# Nanobody variants against a DUF423-domain protein

Target, a DUF423-domain-containing protein from Fungi incertae sedis: MDLSKVPAWRYGCILGASGVFLGAYGAHGLAKLVNNDAVKLANWRTAYQFQFFAALTLLAIGLGHEKLRRPQLASNLVLAGAIGFSGSIYALTLKPKLGRYIGPVTPLGGLSMAAGFLTMLL

Starting nanobody, numbered sequentially along the chain: QVQLQESGGGLVQPGGSLRLSCAASGRILITLSGSWFRQAPGKEREFVATAYTVGGLLFYADSVQGRFTVSRDNAKNTVYLQMNSLKPEDTAVYYCAIFALDSGGSLPFYWGQGTQVTVSS

Predicted starting complex, target first:
Amino acid sequence: MDLSKVPAWRYGCILGASGVFLGAYGAHGLAKLVNNDAVKLANWRTAYQFQFFAALTLLAIGLGHEKLRRPQLASNLVLAGAIGFSGSIYALTLKPKLGRYIGPVTPLGGLSMAAGFLTMLL
Amino acid sequence: QVQLQESGGGLVQPGGSLRLSCAASGRILITLSGSWFRQAPGKEREFVATAYTVGGLLFYADSVQGRFTVSRDNAKNTVYLQMNSLKPEDTAVYYCAIFALDSGGSLPFYWGQGTQVTVSS
Repeated sequence: MDLSKVPAWRYGCILGASGVFLGAYGAHGLAKLVNNDAVKLANWRTAYQFQFFAALTLLAIGLGHEKLRRPQLASNLVLAGAIGFSGSIYALTLKPKLGRYIGPVTPLGGLSMAAGFLTMLL
Repeated sequence: QVQLQESGGGLVQPGGSLRLSCAASGRILITLSGSWFRQAPGKEREFVATAYTVGGLLFYADSVQGRFTVSRDNAKNTVYLQMNSLKPEDTAVYYCAIFALDSGGSLPFYWGQGTQVTVSS
């Protein structure tokens, strides 16, 4: 079986690799941009940590998809959740004015990730 | 149903401090975020601060960064806004907003009635 053709595996690889680059930016470029604001740096760290959690989960779904009842649903919920959770945090850290418009996206992303996990249990 | 009770507003001199509280009552399964907004006379409501439950994430408007601190007490379903170094420009009605999963399974935003903060020299 060629894992490179499994969507969850591909998403996991993409999120994992991009997470490394976003983490590296957080350690170097972001500190200058936000004047070493500890809160913004901590938020950025949380975002790429949860992106890594999602990446690993997607890789696991890819490896085990034939043993899951709803592997596509699980992977879609985890992926959409990670984009919503981590992506909104990255955006809010860089442009706080967006808080007026995308405030609920972050917690909805978290719920989507949780639902993805629960889908694999049921 | 969920009801929000805001408190802690009032009149304060420039440079002073106030602590706003927003307590949610009713059946909430999970509080996902607690936010503060404010509206000055003749202006649109603007974002002030948000505390998310997951990850301990905190966001602030640039105008209050370093002066205000948002926090939560999960056991009491309460959101706080500590306002230090207050300026006349901070004069507004402050609104609490809570995003939650309620006992009925819906994902509503609950809004408080607002509390007046007046900073006058």

Every structure and every binding outcome on this page is a prediction drawn from a modelled interface; none of it has been measured.

1. The variant carries F109→H, in CDR3 of the binder. In the starting design, which is the first incumbent, F109 has no steady contact with the target. F109→H is predicted to render the binder about as potent at binding the target as the incumbent, so the starting design stays. In the model, H109 now rests against the target's P104. A new contact at the rim of an interface need not add much, and this one may simply be too minor to register.

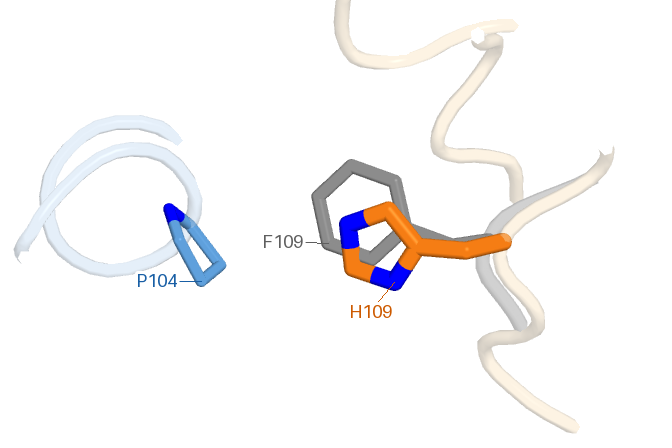
Close-up of F109→H beside the target's P104, with the old side chain in gray, the new one in orange and the target in blue. Dashes in these pictures mark polar contacts in a single prediction; the text follows the consensus of the predictions, so the two can differ.

2. The mutation is F99→W, also in CDR3. F99 sits against the target's P104, P107 and L108, an apolar patch lined with prolines. After F99→W, the binder is predicted to hold on to the target more loosely than the incumbent does, and the mutation is dropped. The model gives no placement of W99 that can be trusted, so there are no new contacts to read. Tryptophan keeps the aromatic character but is larger, and the likeliest reading is that the patch has little room for the extra bulk.

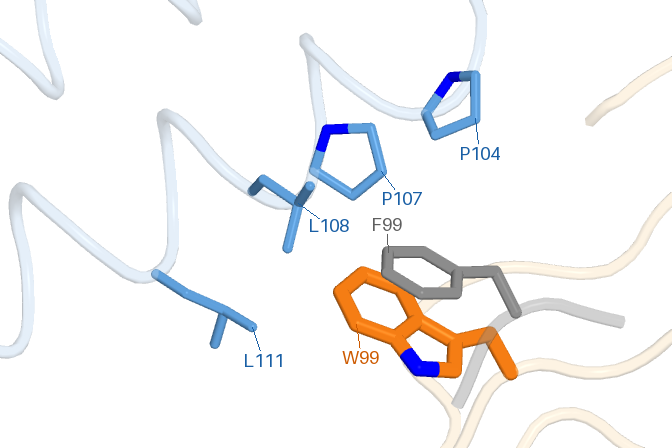
Close-up of F99→W and the target residues P104, P107, L108 and L111.

3. This variant has Y52→P, in CDR2. The side chain of Y52 hydrogen-bonds to the backbone of the target's G103, and its ring lies against T106 and P107. Computed for Y52→P: essentially unaltered binding to the target, and the incumbent stays. P52 makes only marginal contact with T106 and P107 and cannot replace the side chain's hydrogen bond. Elsewhere, the binder's D62 gains a contact with the target's P96, which may offset part of the loss.

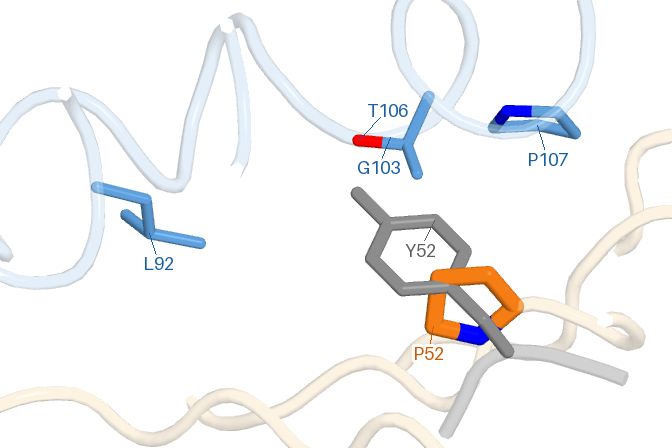
Close-up of Y52→P and the target residues L92, G103, T106 and P107.

4. The mutation is F59→K, at the end of CDR2. F59 packs against the target's N43, I89 and L92, a largely greasy stretch of helix surface. The binder with F59→K is a much weaker predicted hit than the incumbent, and the mutation is not kept. No reliable pose comes out of the model for K59. The plain inference is that a charged side chain is a poor substitute for an apolar one facing isoleucine and leucine.

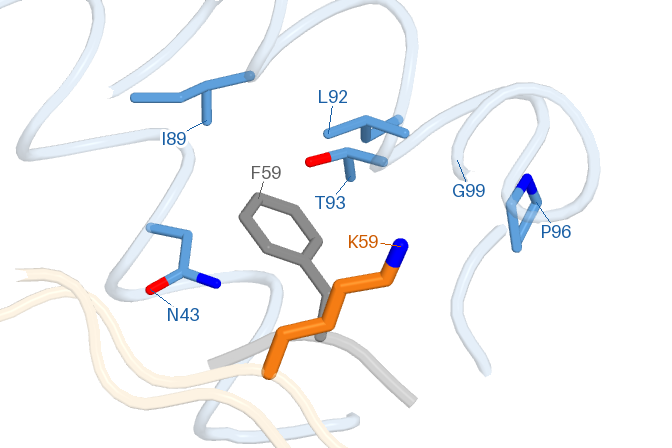
Close-up of F59→K and the target residues N43, I89, L92, T93, P96 and G99.

5. The variant carries Y52→W, in CDR2, on the starting design. As before, Y52 hydrogen-bonds through its side chain to the backbone of the target's G103 and covers T106 and P107. Y52→W is predicted to render the binder far less potent at binding the target than the incumbent, which therefore stays. W52 has no dependable modelled position. Losing the tyrosine's hydrogen bond cannot be the whole explanation, because P52 loses it too at little predicted cost. The contacts leave the size of this drop unexplained.

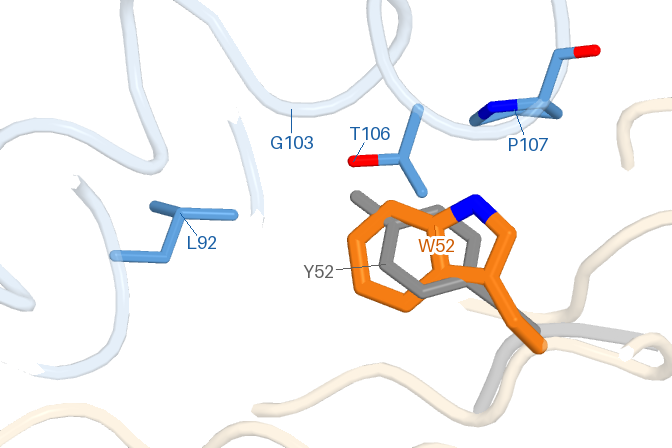
Close-up of Y52→W in the starting design, with the target residues L92, G103, T106 and P107.

6. The mutation is V54→I, in CDR2. V54 packs against the target's F50 and F85. After V54→I, the binder is predicted to hold on to the target more tightly than the incumbent does, so I54 is carried forward and this variant becomes the incumbent. I54 still meets F85 and now also reaches G110 and L111, while the steady contact with F50 is no longer seen. Isoleucine is slightly larger than valine and just as apolar, so it probably fills this greasy pocket better.

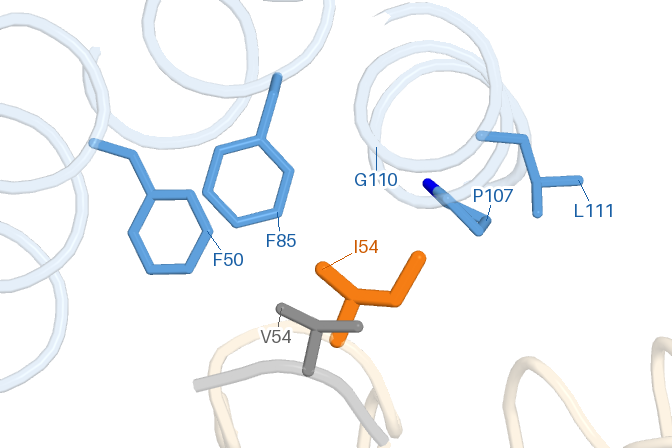
Close-up of V54→I and the target residues F50, F85, P107, G110 and L111.

7. This variant puts F109→N into CDR3 of the design that carries I54. F109 has no steady contact with the target there. Computed for F109→N: binding to the target predicted to be about the same, and the incumbent stays. N109 makes no steady contact either. Swapping a large aromatic residue for a small polar one changes little, which suggests that this position sits outside the part of the interface that matters.

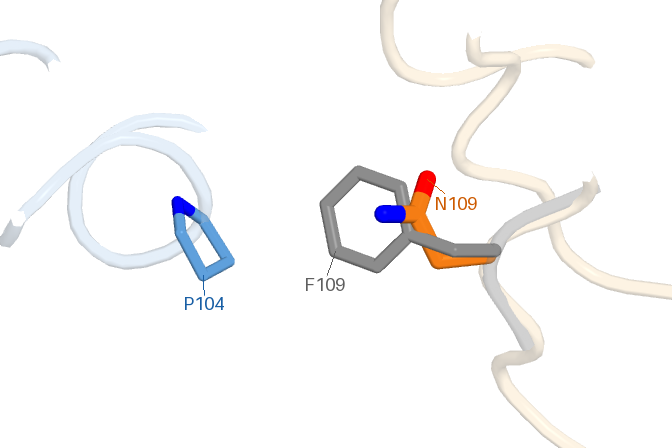
Close-up of F109→N near the target's P104.

8. The mutation is F59→I, in CDR2. F59 packs against the target's N43, I89 and L92. The binder with F59→I is a stronger predicted hit than the incumbent, so I59 is kept, and the incumbent now carries I54 and I59. I59 packs on L92 alone, a smaller footprint than the phenylalanine had. Isoleucine does keep the position apolar, as the neighbouring I89 and L92 would favor, but the listed contacts do not explain why it should be an improvement.

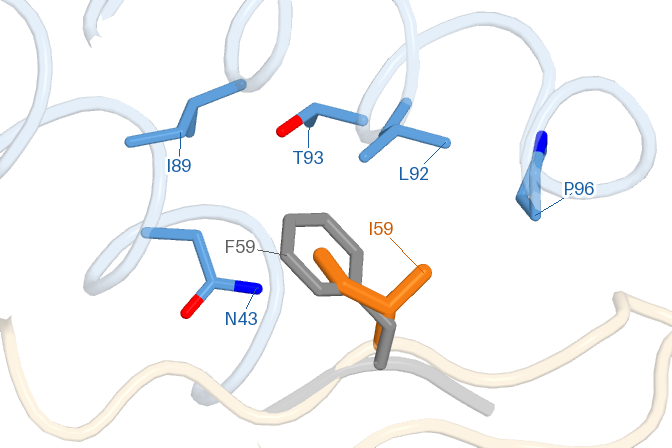
Close-up of F59→I and the target residues N43, I89, L92, T93 and P96.

9. The variant carries I54→L, in CDR2. I54 packs against the target's F85, G110 and L111. I54→L is predicted to render the binder less potent at binding the target than the incumbent, so I54 stays. L54 contacts F50 and F85 but gives up G110 and L111, and the binder's F47 also loses its contact with the target's R100. Leucine and isoleucine are equally large and similarly greasy, so the difference probably lies in shape: isoleucine branches next to the backbone, leucine further out.

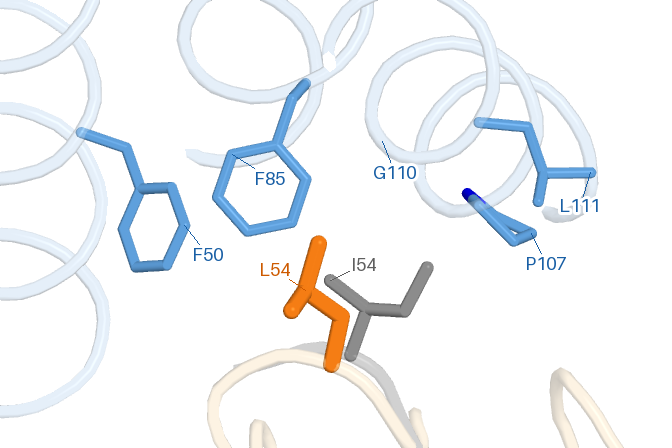
Close-up of I54→L and the target residues F50, F85, P107, G110 and L111.

10. The mutation is F109→L, in CDR3. In the incumbent, F109 no more than grazes the target's P104. After F109→L, the binder is predicted to hold on to the target about as tightly as the incumbent does, and the mutation is not carried forward. L109 has no steady contact with the target. There was little contact to lose, which fits the flat result.

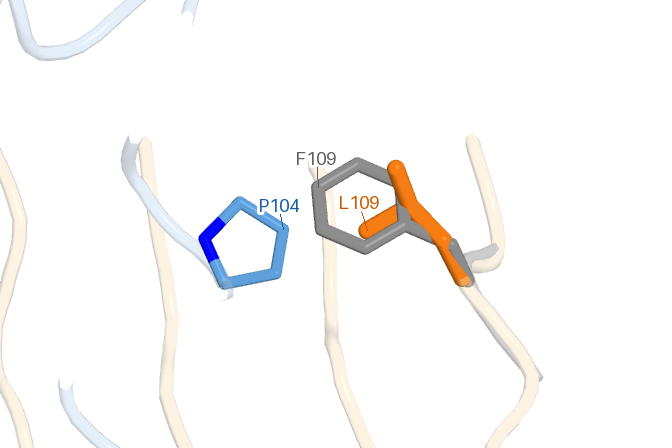
Close-up of F109→L near the target's P104.

11. This variant has G55→W, in CDR2, right next to I54. G55 has no side chain beyond a hydrogen and makes only slight contact with the target's T46 and F85. Computed for G55→W: weaker predicted binding to the target, and G55 is retained. W55 itself packs on F50, F85, P107 and G110, yet I54 loses its contacts with F85 and G110. The large new side chain seems to take over ground that I54 was already using, so its own contacts bring no net gain.

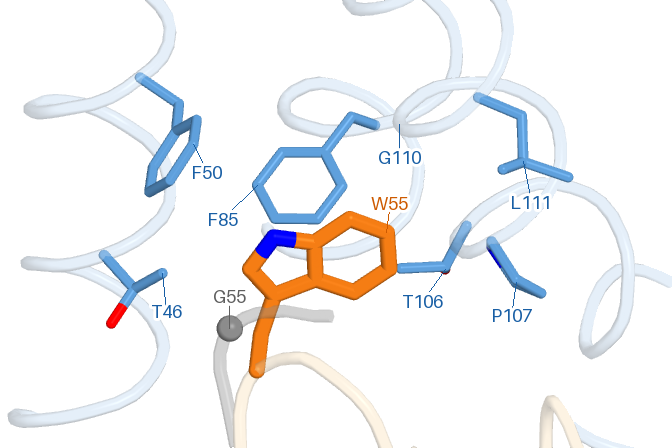
Close-up of G55→W and the target residues T46, F50, F85, T106, P107, G110 and L111.

12. The mutation is Y52→W, in CDR2, now on the design with I54 and I59. Here Y52 packs against the target's L92, G103, T106 and P107, and its side chain hydrogen-bonds to the backbone of G103. The binder with Y52→W is a far weaker predicted hit than the incumbent, so Y52 stays. Again the model offers no believable position for W52. The same swap fails by a wide margin in both backgrounds, so I54 and I59 do not make tryptophan acceptable here, though the contacts do not show why.

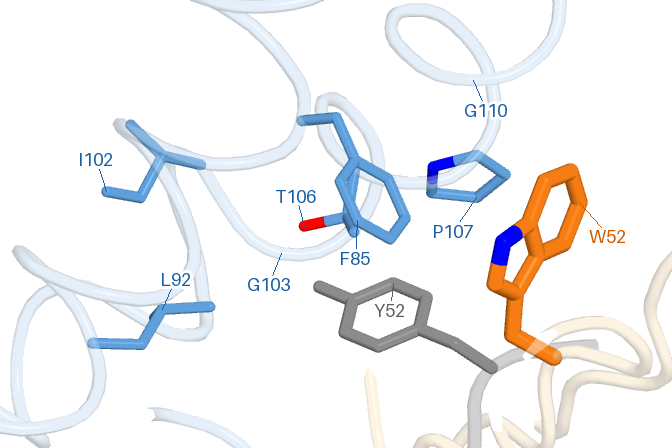
Close-up of Y52→W in the design with I54 and I59, with the target residues F85, L92, I102, G103, T106, P107 and G110.

13. The variant carries L57→P, in CDR2. L57 packs against the target's N43, T46, F85 and I89. L57→P is predicted to render the binder more potent at binding the target than the incumbent. P57 is carried forward, and the incumbent now holds I54, P57 and I59. P57 keeps only the contact with I89, and the binder's F47 loses its contact with R100. The contacts therefore do not account for the gain. Proline does stiffen a backbone, and a better-held loop is one possible reason.

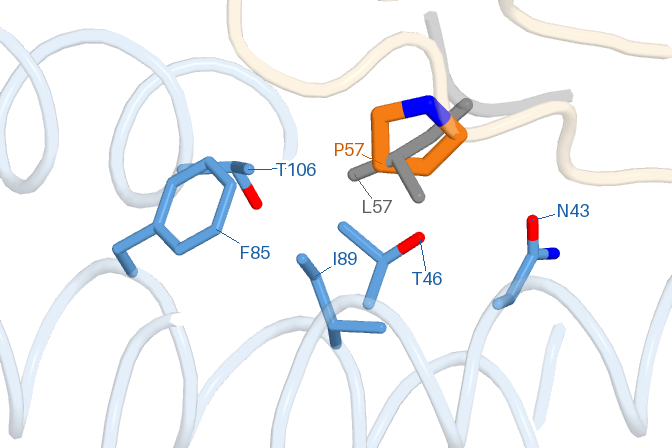
Close-up of L57→P and the target residues N43, T46, F85, I89 and T106.

14. The mutation is Y52→T, in CDR2. Y52 packs against the target's L92, G103, T106 and P107, with its side-chain hydrogen bond to the backbone of G103. After Y52→T, the binder is predicted to hold on to the target far more loosely than the incumbent does, and Y52 stays. T52 has no trustworthy pose. Threonine keeps a hydroxyl but loses the aromatic ring, so a hydroxyl alone is apparently not enough. P52 also lacked the ring and cost little in the starting design, so the ring is not a complete explanation either.

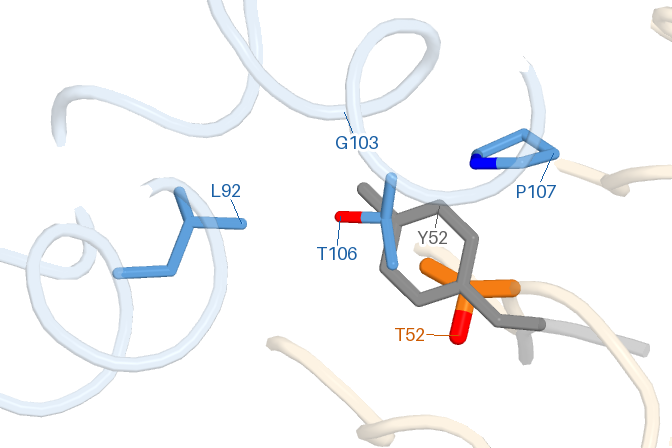
Close-up of Y52→T and the target residues L92, G103, T106 and P107.

15. This variant has I30→L, in CDR1. I30 has no steady contact with the target. Computed for I30→L: predicted binding to the target about the same, and the incumbent stays. L30 makes no steady contact either. Elsewhere, the binder's F47 gains a contact with the target's R100 while F37 loses one, an exchange that may roughly cancel out.

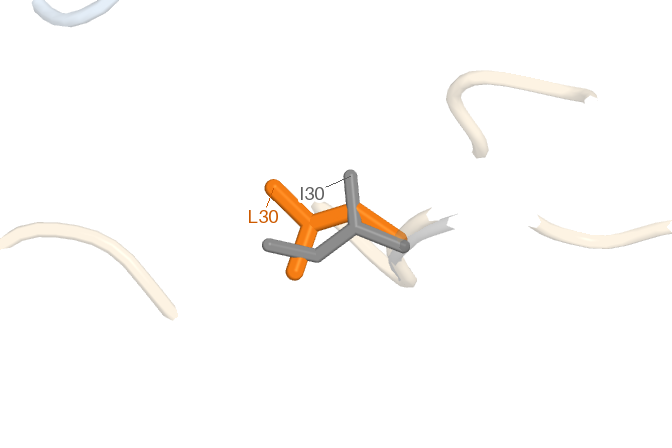
Close-up of I30→L, where no target residue is close enough to be drawn.

The overall best is the design with V54→I, L57→P and F59→I, predicted to bind far better than the starting nanobody: QVQLQESGGGLVQPGGSLRLSCAASGRILITLSGSWFRQAPGKEREFVATAYTIGGPLIYADSVQGRFTVSRDNAKNTVYLQMNSLKPEDTAVYYCAIFALDSGGSLPFYWGQGTQVTVSS

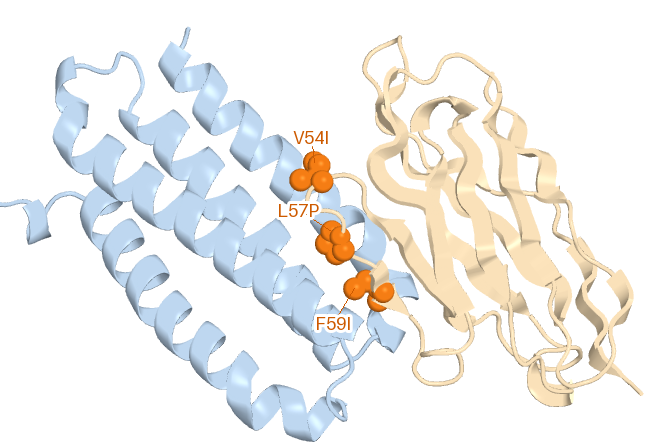
The whole final complex, with the target in pale blue, the binder in pale orange and the side chains that differ from the start as orange spheres.

**What this target wants from a binder**

The predictions favor a mostly apolar CDR2 laid across the target's helices. Position 54 faces F50, F85, G110 and L111 and does best with isoleucine; valine is smaller and leucine is shaped differently, and both are predicted to be weaker. Position 59, near L92 and P96, favors isoleucine over phenylalanine, while lysine is a poor choice. Position 57 favors proline over leucine, for reasons the contacts do not settle. Position 55 is best left as glycine, since tryptophan there disturbs I54.

Y52 is the safest choice at its position, where it combines apolar packing with a hydrogen bond to G103. Tryptophan and threonine are predicted to be very costly; proline was tolerated, but only in the starting design. In CDR3, F99 suits the proline-rich patch at P104 and P107 better than tryptophan does. Positions 109 and 30 matter little in the swaps tried.

The final model also places acidic side chains opposite the target's basic ones, E44 with R100 and D62 with K40, and pairs Q65 with D37. None of these was varied, so keeping them is sensible chemistry rather than a tested lesson. In short, the predictions favor well-fitted aliphatic side chains in CDR2, and advise against charge at position 59 and extra bulk at 52, 55 and 99.